# Edits to a minibinder against a DUF600 domain protein

The binder covered an acidic surface of a DUF600 domain-containing protein from Pseudomonadota, spanning strands, neighbouring loops and an aspartate-rich helix. The 63-residue design met it mainly through its second helix.

Target sequence: MTPEIEALYPEIGQELLNALPSDFRQAWATAELLDDVSGTEVFYQTQQNEYFHIYDGLDDLDDLIFNLREQFKSLKQDVWSTITVWLNEEGRFSIDFGYEDVSDLGTAGARRKDWIKKNIGEHAKINYE

Starting binder: SENFIEIEMSKDGVKVIIEGKPSEEDIEEVIKALQKLAKENKKNRKLYREIFKEIPKLESLLQ

Modelled complex:
């Protein structure tokens, strides 16, 4: 792990935290990346066990995630196509990388549903803006 | 006002304009158009991201 990558992890965590209301219990940033483009979404759970989705105001977070992948590419390591960043109210966080083919935008909705099932739960009611 | 959904393109990005309650068929057609537009712009990070964020918003309207 390089100094550039080590510096990006806390920056990503801080940008995710900046997107959240003060009463969040836990949150996820999830992104899909292609060679030159990326898309990032955020989900969070409140203290009332309600789930919300964020798709606006994520430009800085998306830029950090894209830069993280560019650092992996410069090291000639396996280049991930998906990332999930998890953060809780106590400040603990984790990052998981995936290698699925995300180039077919026609299946992005199905991938989102599968991601929600795996990470949040099949029966979670998500409040969209 | 009338029910409709349409895509507004500008040099600053993409917006989806919704009036009333457009049909699910119309929403699905706009999603497909956005997917095609995103595919055509896989070299333009800002435009791609503007298109990308509209798709889950529209998908949430399909029940």
């Amino acid at each position: 792990m390089t100094p550039e990558i080590e510096a990006l992890y806390p920056e990503i965590g801080q940008e995710l935290l900046n997107a959240l209301p003060s009463d969040f219990r836990q949150a996820w940033a999830t992104a899909e990346l292609l060679d030159d483009v990326s898309g990032t979404e955020v989900f969070y759970q409140t203290q009332q066990n309600e789930y919300f989705h964020i798709y606006d105001g994520l430009d800085d977070l998306d830029d950090l995630i894209f830069n993280l992948r560019e650092q992996f590419k410069s090291l000639k390591q396996d280049v991930w196509s998906t990332i999930t960043v998890w953060l809780n109210e106590e400040g603990r966080f984790s990052i998981d990388f995936g290698y699925e083919d995300v180039s077919d935008l026609g299946t992005a909705g199905a991938r989102r549903k599968d991601w929600i099932k795996k990470n949040i739960g099949e029966h979670a009611k998500i409040n969209y803006e | 006002s009338e029910n409709f959904i349409e895509i507004e393109m500008s040099k600053d990005g993409v917006k989806v304009i919704i009036e009333g309650k457009p049909s699910e068929e119309d929403i699905e057609e706009v999603i497909k158009a956005l997917q095609k537009l995103a595919k055509e712009n896989k070299k333009n990070r800002k435009l791609y991201r503007e298109i990308f964020k509209e798709i889950p918003k529209l998908e949430s309207l399909l029940q």

All structures and binding changes were computed, not measured, and reflect how a predictive model rated each variant's interface. Edited positions belong to the binder, and each variant was compared with the baseline, the best design up to that point.

## 1. R49D and F52Y

In the second helix, Arg49 formed salt bridges with target Asp59, Asp62 and Asp63, while Phe52 lay against target Gly39 and Glu41. The pair was predicted to be strongly deleterious. No reliable complex emerged, plausibly because Asp49 brought negative charge to an acidic patch, although Tyr52 may have contributed.

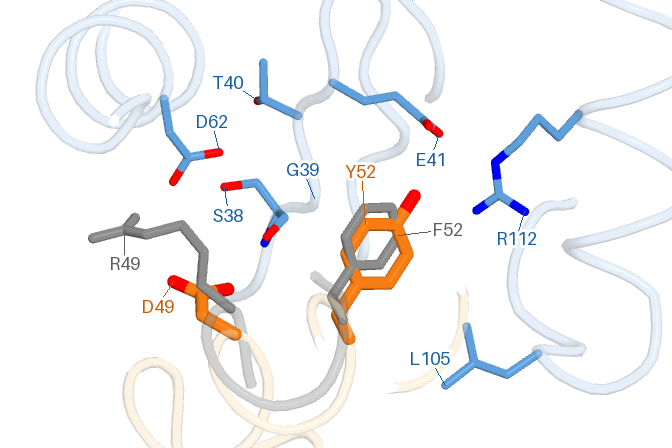
R49D and F52Y near target Gly39, Glu41 and Asp62, with old side chains gray, new ones orange and target residues blue. Here and below, any dashes link polar atoms that lie close in one sampled model; the text follows the consensus of the predictions, so the two can differ.

## 2. R49E

Here only the salt-bridging Arg49 was replaced. The variant ranked far worse, and its placement was uncertain. Charge reversal alone was thus enough, probably through repulsion from the target aspartates.

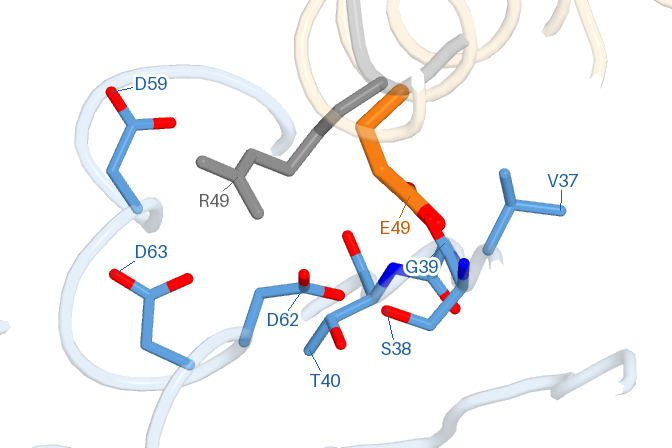
R49E, overlaid on the baseline pose, near target Asp59, Asp62 and Asp63.

## 3. K39F, K43E, R45Q and K53A

Lys39 grazed target Leu105. Lys43 paired with target Asp36, Arg45 with target Asp62 and Asp63, and Lys53 with target Asp56. Together the edits were predicted to weaken binding greatly. No dependable pose remained; stripping so much positive charge was a likely cause, but no single edit could be blamed.

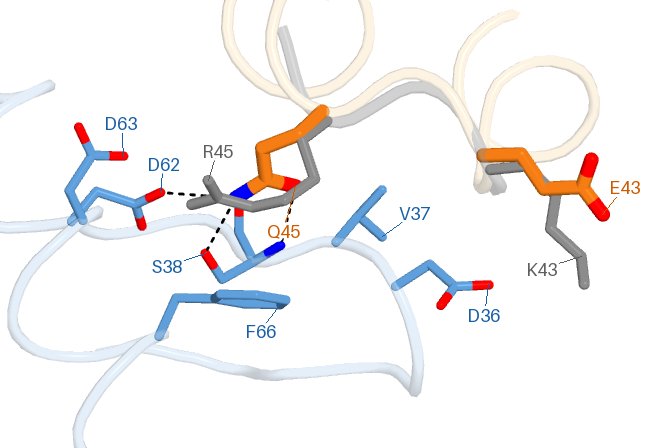
K43E and R45Q near target Asp36, Asp62 and Asp63.

## 4. R45Y

Besides forming salt bridges, Arg45 packed against target Asp36, Val37 and Phe66 from the start of the second helix. Tyrosine was predicted to bind far worse. The complex could not be placed reliably, perhaps because the bulky, neutral ring suited this partly acidic site poorly.

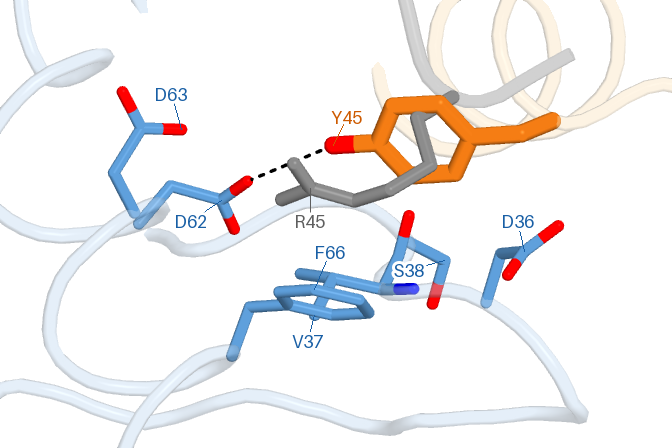
R45Y near target Val37, Asp62, Asp63 and Phe66.

## 5. E50S and F52I

Glu50 sat close to the like-charged target Asp59, and Phe52 rested on target Gly39 and Glu41. This variant ranked far better and became the baseline. Ser50 made no lasting contact, Ile52 reached target Leu105, and Lys53 stopped packing against target Asp56. Relief of repulsion and new hydrophobic packing were both plausible, inseparable explanations.

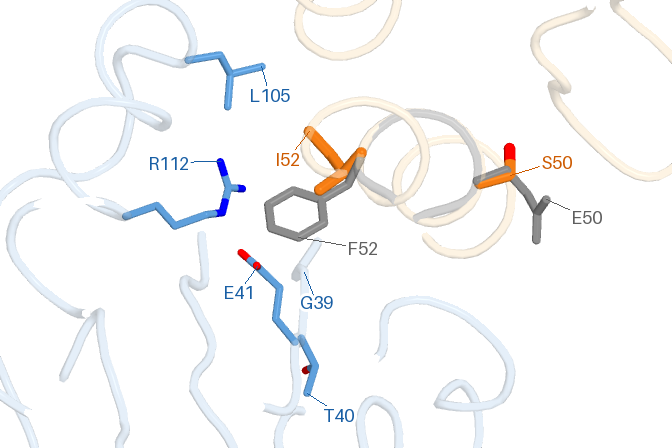
E50S and F52I with target Gly39, Glu41 and Leu105.

## 6. P56L

Pro56, in the second helix, touched target His53 and Arg112. Leucine was predicted to weaken binding and was not kept. It met target Glu41 and Tyr55 instead, while Lys53 gained packing on target Asp56 and Gln63 on target Tyr128. These contacts did not explain the decline.

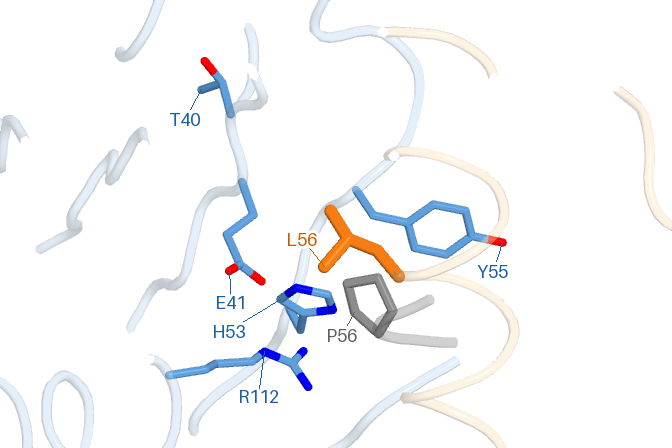
P56L near target Glu41, His53, Tyr55 and Arg112.

## 7. K39M, K42W, N44L and Y48V

Lys39 and Asn44 brushed target Leu105 and Val37, respectively. Lys42, in the loop, touched target Leu34 and hydrogen-bonded to the target Ser103 backbone, while Tyr48 lay against target Val37, Ser38 and Leu105. The combination ranked far worse, without a credible pose. Losing the Tyr48 ring or crowding the loop might have been responsible.

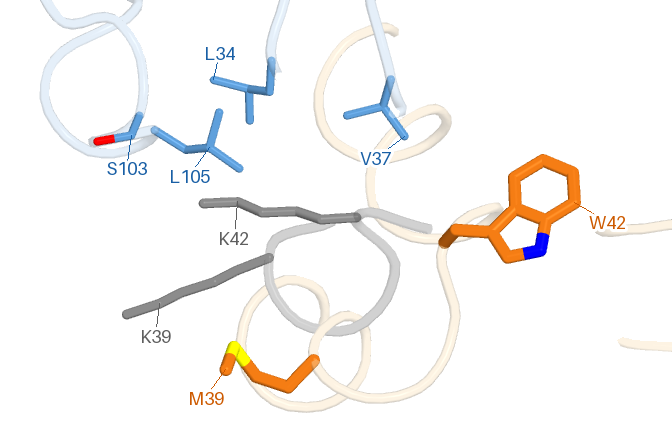
K39M and K42W, overlaid on the baseline pose, near target Leu34, Ser103 and Leu105.

## 8. Y48F and P56L

Tyr48 covered target Val37, Ser38 and Leu105, and Pro56 contacted target His53 and Arg112. Predicted binding weakened sharply, and the pose became uncertain. Because P56L alone had cost less, the Tyr48 hydroxyl probably mattered, though no hydrogen bond had been identified for it.

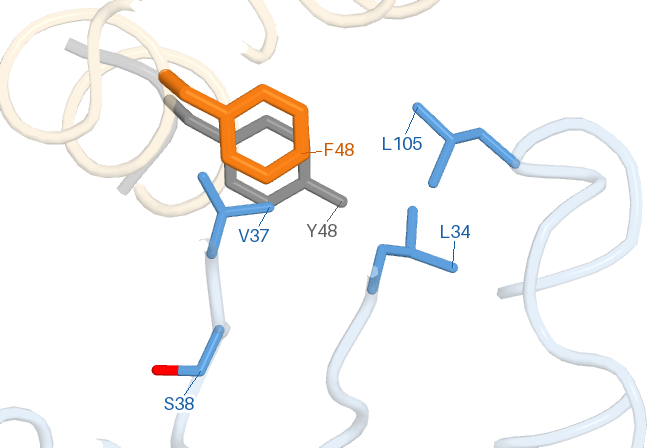
Y48F near target Val37, Ser38 and Leu105.

## 9. K42L

Lys42 linked the binder's loop to target Leu34 and the target Ser103 backbone. The edit was predicted to be beneficial and was carried forward. Leu42 only skimmed target Leu34, Asp36 and Val37, but Lys43 now packed against target Asp36. Leucine may have seated the loop better beside this partly nonpolar patch.

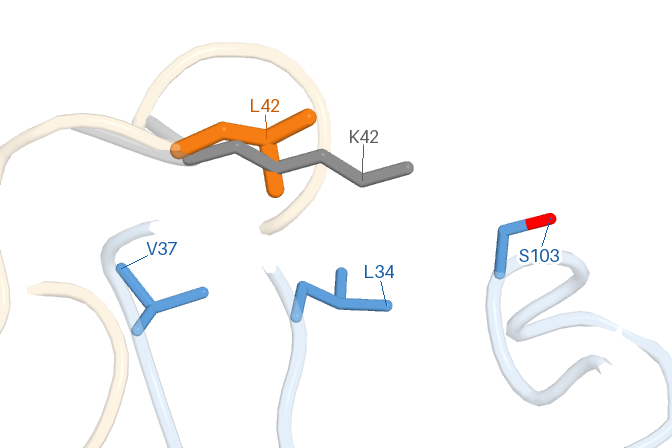
K42L near target Leu34, Val37 and Ser103.

## 10. I52W, P56L, K57R and S60G

Along the second helix, Ile52 now touched target Gly39, Pro56 target His53 and Arg112, Lys57 target Tyr55, and Ser60 target Tyr128. The set was predicted to strengthen binding and became the baseline.

Trp52 spread over target Glu32 and Gly39, Leu56 met target Glu41 and Tyr55, Arg57 kept target Tyr55, and Gly60 scarcely reached target Tyr128. Arg49 gained a hydrogen bond to the target Asp59 backbone, Lys53 packed against target Asp56, and Gln63 against target Tyr128. The broad indole may have filled space over the target's glycine, but no edit could be credited individually.

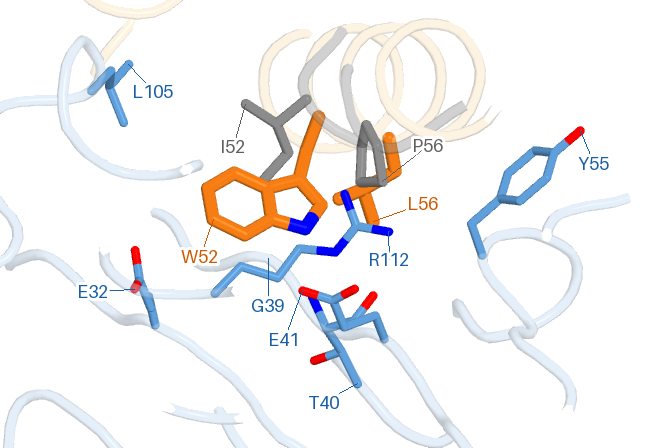
I52W and P56L near target Glu32, Gly39, Glu41 and Tyr55.

## 11. L42K

Leu42, lightly touching target Leu34, Asp36 and Val37, was returned to lysine. The reversion ranked far worse. Lys42 also grazed target Ser103, and Trp52 gained target Thr40 and Glu41. However, Arg45 lost its packing on target Asp36, and Arg49 lost both its backbone hydrogen bond and its bridge to target Asp63. Position 42 therefore seemed to influence how the adjoining helix sat.

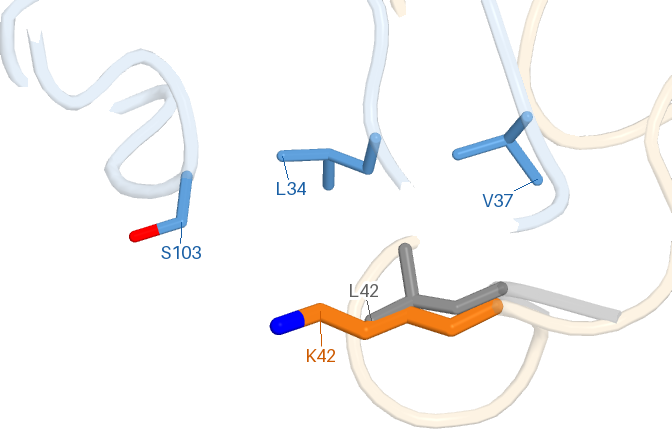
L42K near target Leu34, Val37 and Ser103.

## 12. L56A

Leu56 lay against target Glu41 and Tyr55. Trimming it was predicted to be neutral, so the baseline stood. Ala56 retained only target Glu41, suggesting that leucine's extra reach contributed little.

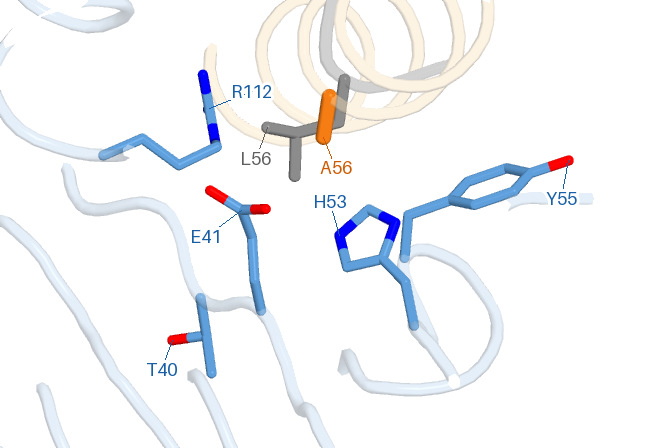
L56A near target Glu41 and Tyr55.

## 13. R49I

Arg49 bridged target Asp59, Asp62 and Asp63 and hydrogen-bonded to the target Asp59 backbone. With isoleucine the design ranked about the same, and arginine was kept. Ile49 touched only target Asp62, and Arg45 lost its packing on target Asp36. The salt bridges appeared dispensable in this baseline, so the earlier acidic replacements may have suffered mainly from repulsion.

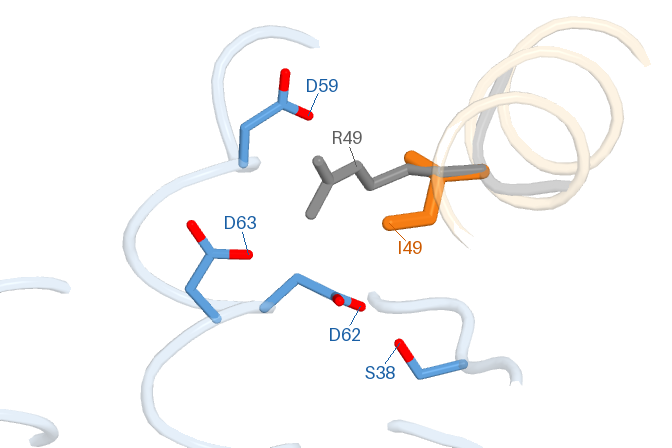
R49I near target Asp59, Asp62 and Asp63.

## 14. R45H

Arg45 bridged target Asp62 and Asp63, hydrogen-bonded to target Ser38, and packed against target Asp36, Val37 and Phe66. Histidine left predicted binding essentially unchanged and was not adopted. His45 still touched target Val37 and Phe66 and hydrogen-bonded to target Ser38 and Asp62, apparently compensating for the lost salt bridges.

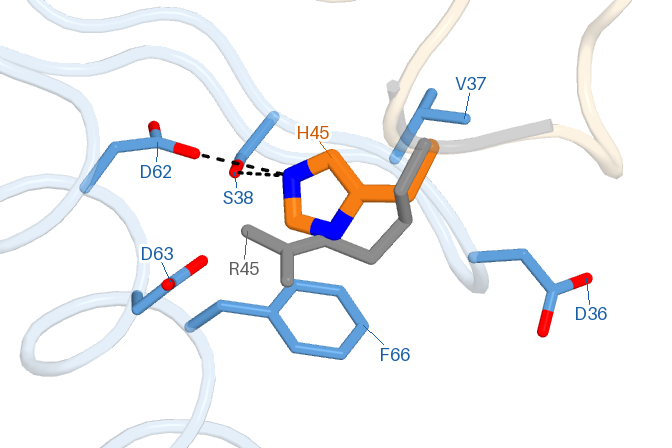
R45H near target Val37, Ser38, Asp62 and Phe66.

## 15. L42W and E59T

Leu42 skimmed target Leu34, Asp36 and Val37, while Glu59 formed a salt bridge with target Arg112. The variant was predicted to bind far worse.

Trp42 grazed only target Asp36 and Val37, and Thr59 met target Gly109. Trp52 gained a hydrogen bond to target Glu32 and packing on target Thr40 and Glu41. Yet Lys43 lost its bridge to target Asp36, and Gln35 and Arg49 lost hydrogen bonds to the target backbone. Either bulk in the loop or the missing Glu59 charge could have shifted the binder.

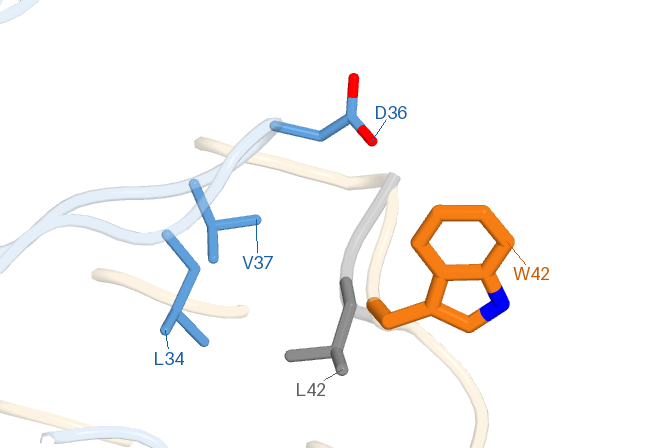
L42W near target Leu34, Asp36 and Val37.

## 16. E24K

Glu24, in the first helix, had no persistent contact with the target. Reversing its charge was predicted to be neutral, and the baseline remained. Lys24 made no steady contact either, so positive charge away from the interface seemed to offer little.

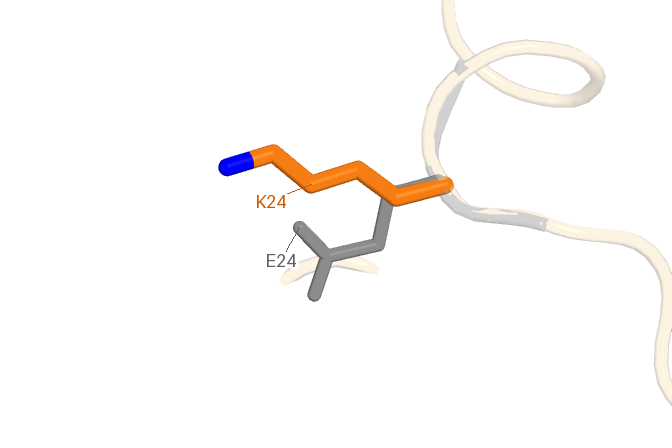
E24K, with no target residue close enough to be drawn.

## 17. R45Y

Tyrosine again replaced Arg45, which now hydrogen-bonded to target Ser38 as well as bridging target Asp62 and Asp63. The edit was predicted to be strongly deleterious, leaving no trustworthy pose. Since histidine was tolerated, tyrosine's size or hydrogen-bonding geometry was a likelier cause than charge loss alone.

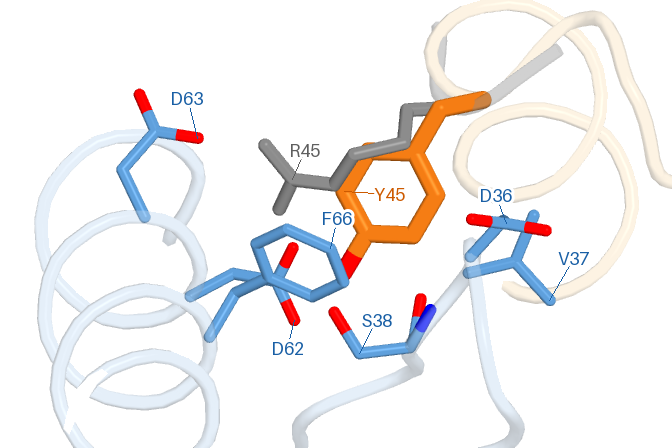
R45Y, overlaid on the baseline pose, near target Ser38, Asp62, Asp63 and Phe66.

## The resulting design and the target's preferences

Variant 10 was the best overall, ranking far better than the start with a confidently predicted interface. It carried K42L, E50S, F52W, P56L, K57R and S60G.

Final binder: SENFIEIEMSKDGVKVIIEGKPSEEDIEEVIKALQKLAKENLKNRKLYRSIWKEILRLEGLLQ

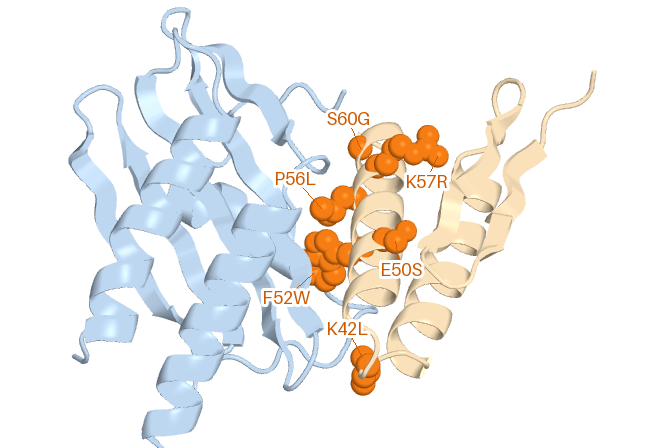
The final complex, with the target pale blue, the binder pale orange and side chains that differ from the start as orange spheres.

The predictions favored basic or neutral side chains facing the target's aspartates. Binder position 45 accepted arginine or histidine, both able to pack against target Val37 and Phe66 while making polar contacts. Position 49 took arginine or, in the improved design, isoleucine. Lys43, Lys53 and Glu59 supplied further charge pairs with target Asp36, Asp56 and Arg112, though none was tested alone.

Leucine was favored over lysine at loop position 42, despite its light contact. Gln35 and Tyr48 covered target Leu105. Trp52 over the target strands and an uncharged Ser50 both arrived in beneficial combinations, whereas position 56 accepted leucine or alanine in the final design.

The predictions argued against acidic residues at 49, tyrosine at 45 and wholesale removal of interface positive charge. Less certainly, they also disfavored tryptophan at 42 and replacement of Tyr48.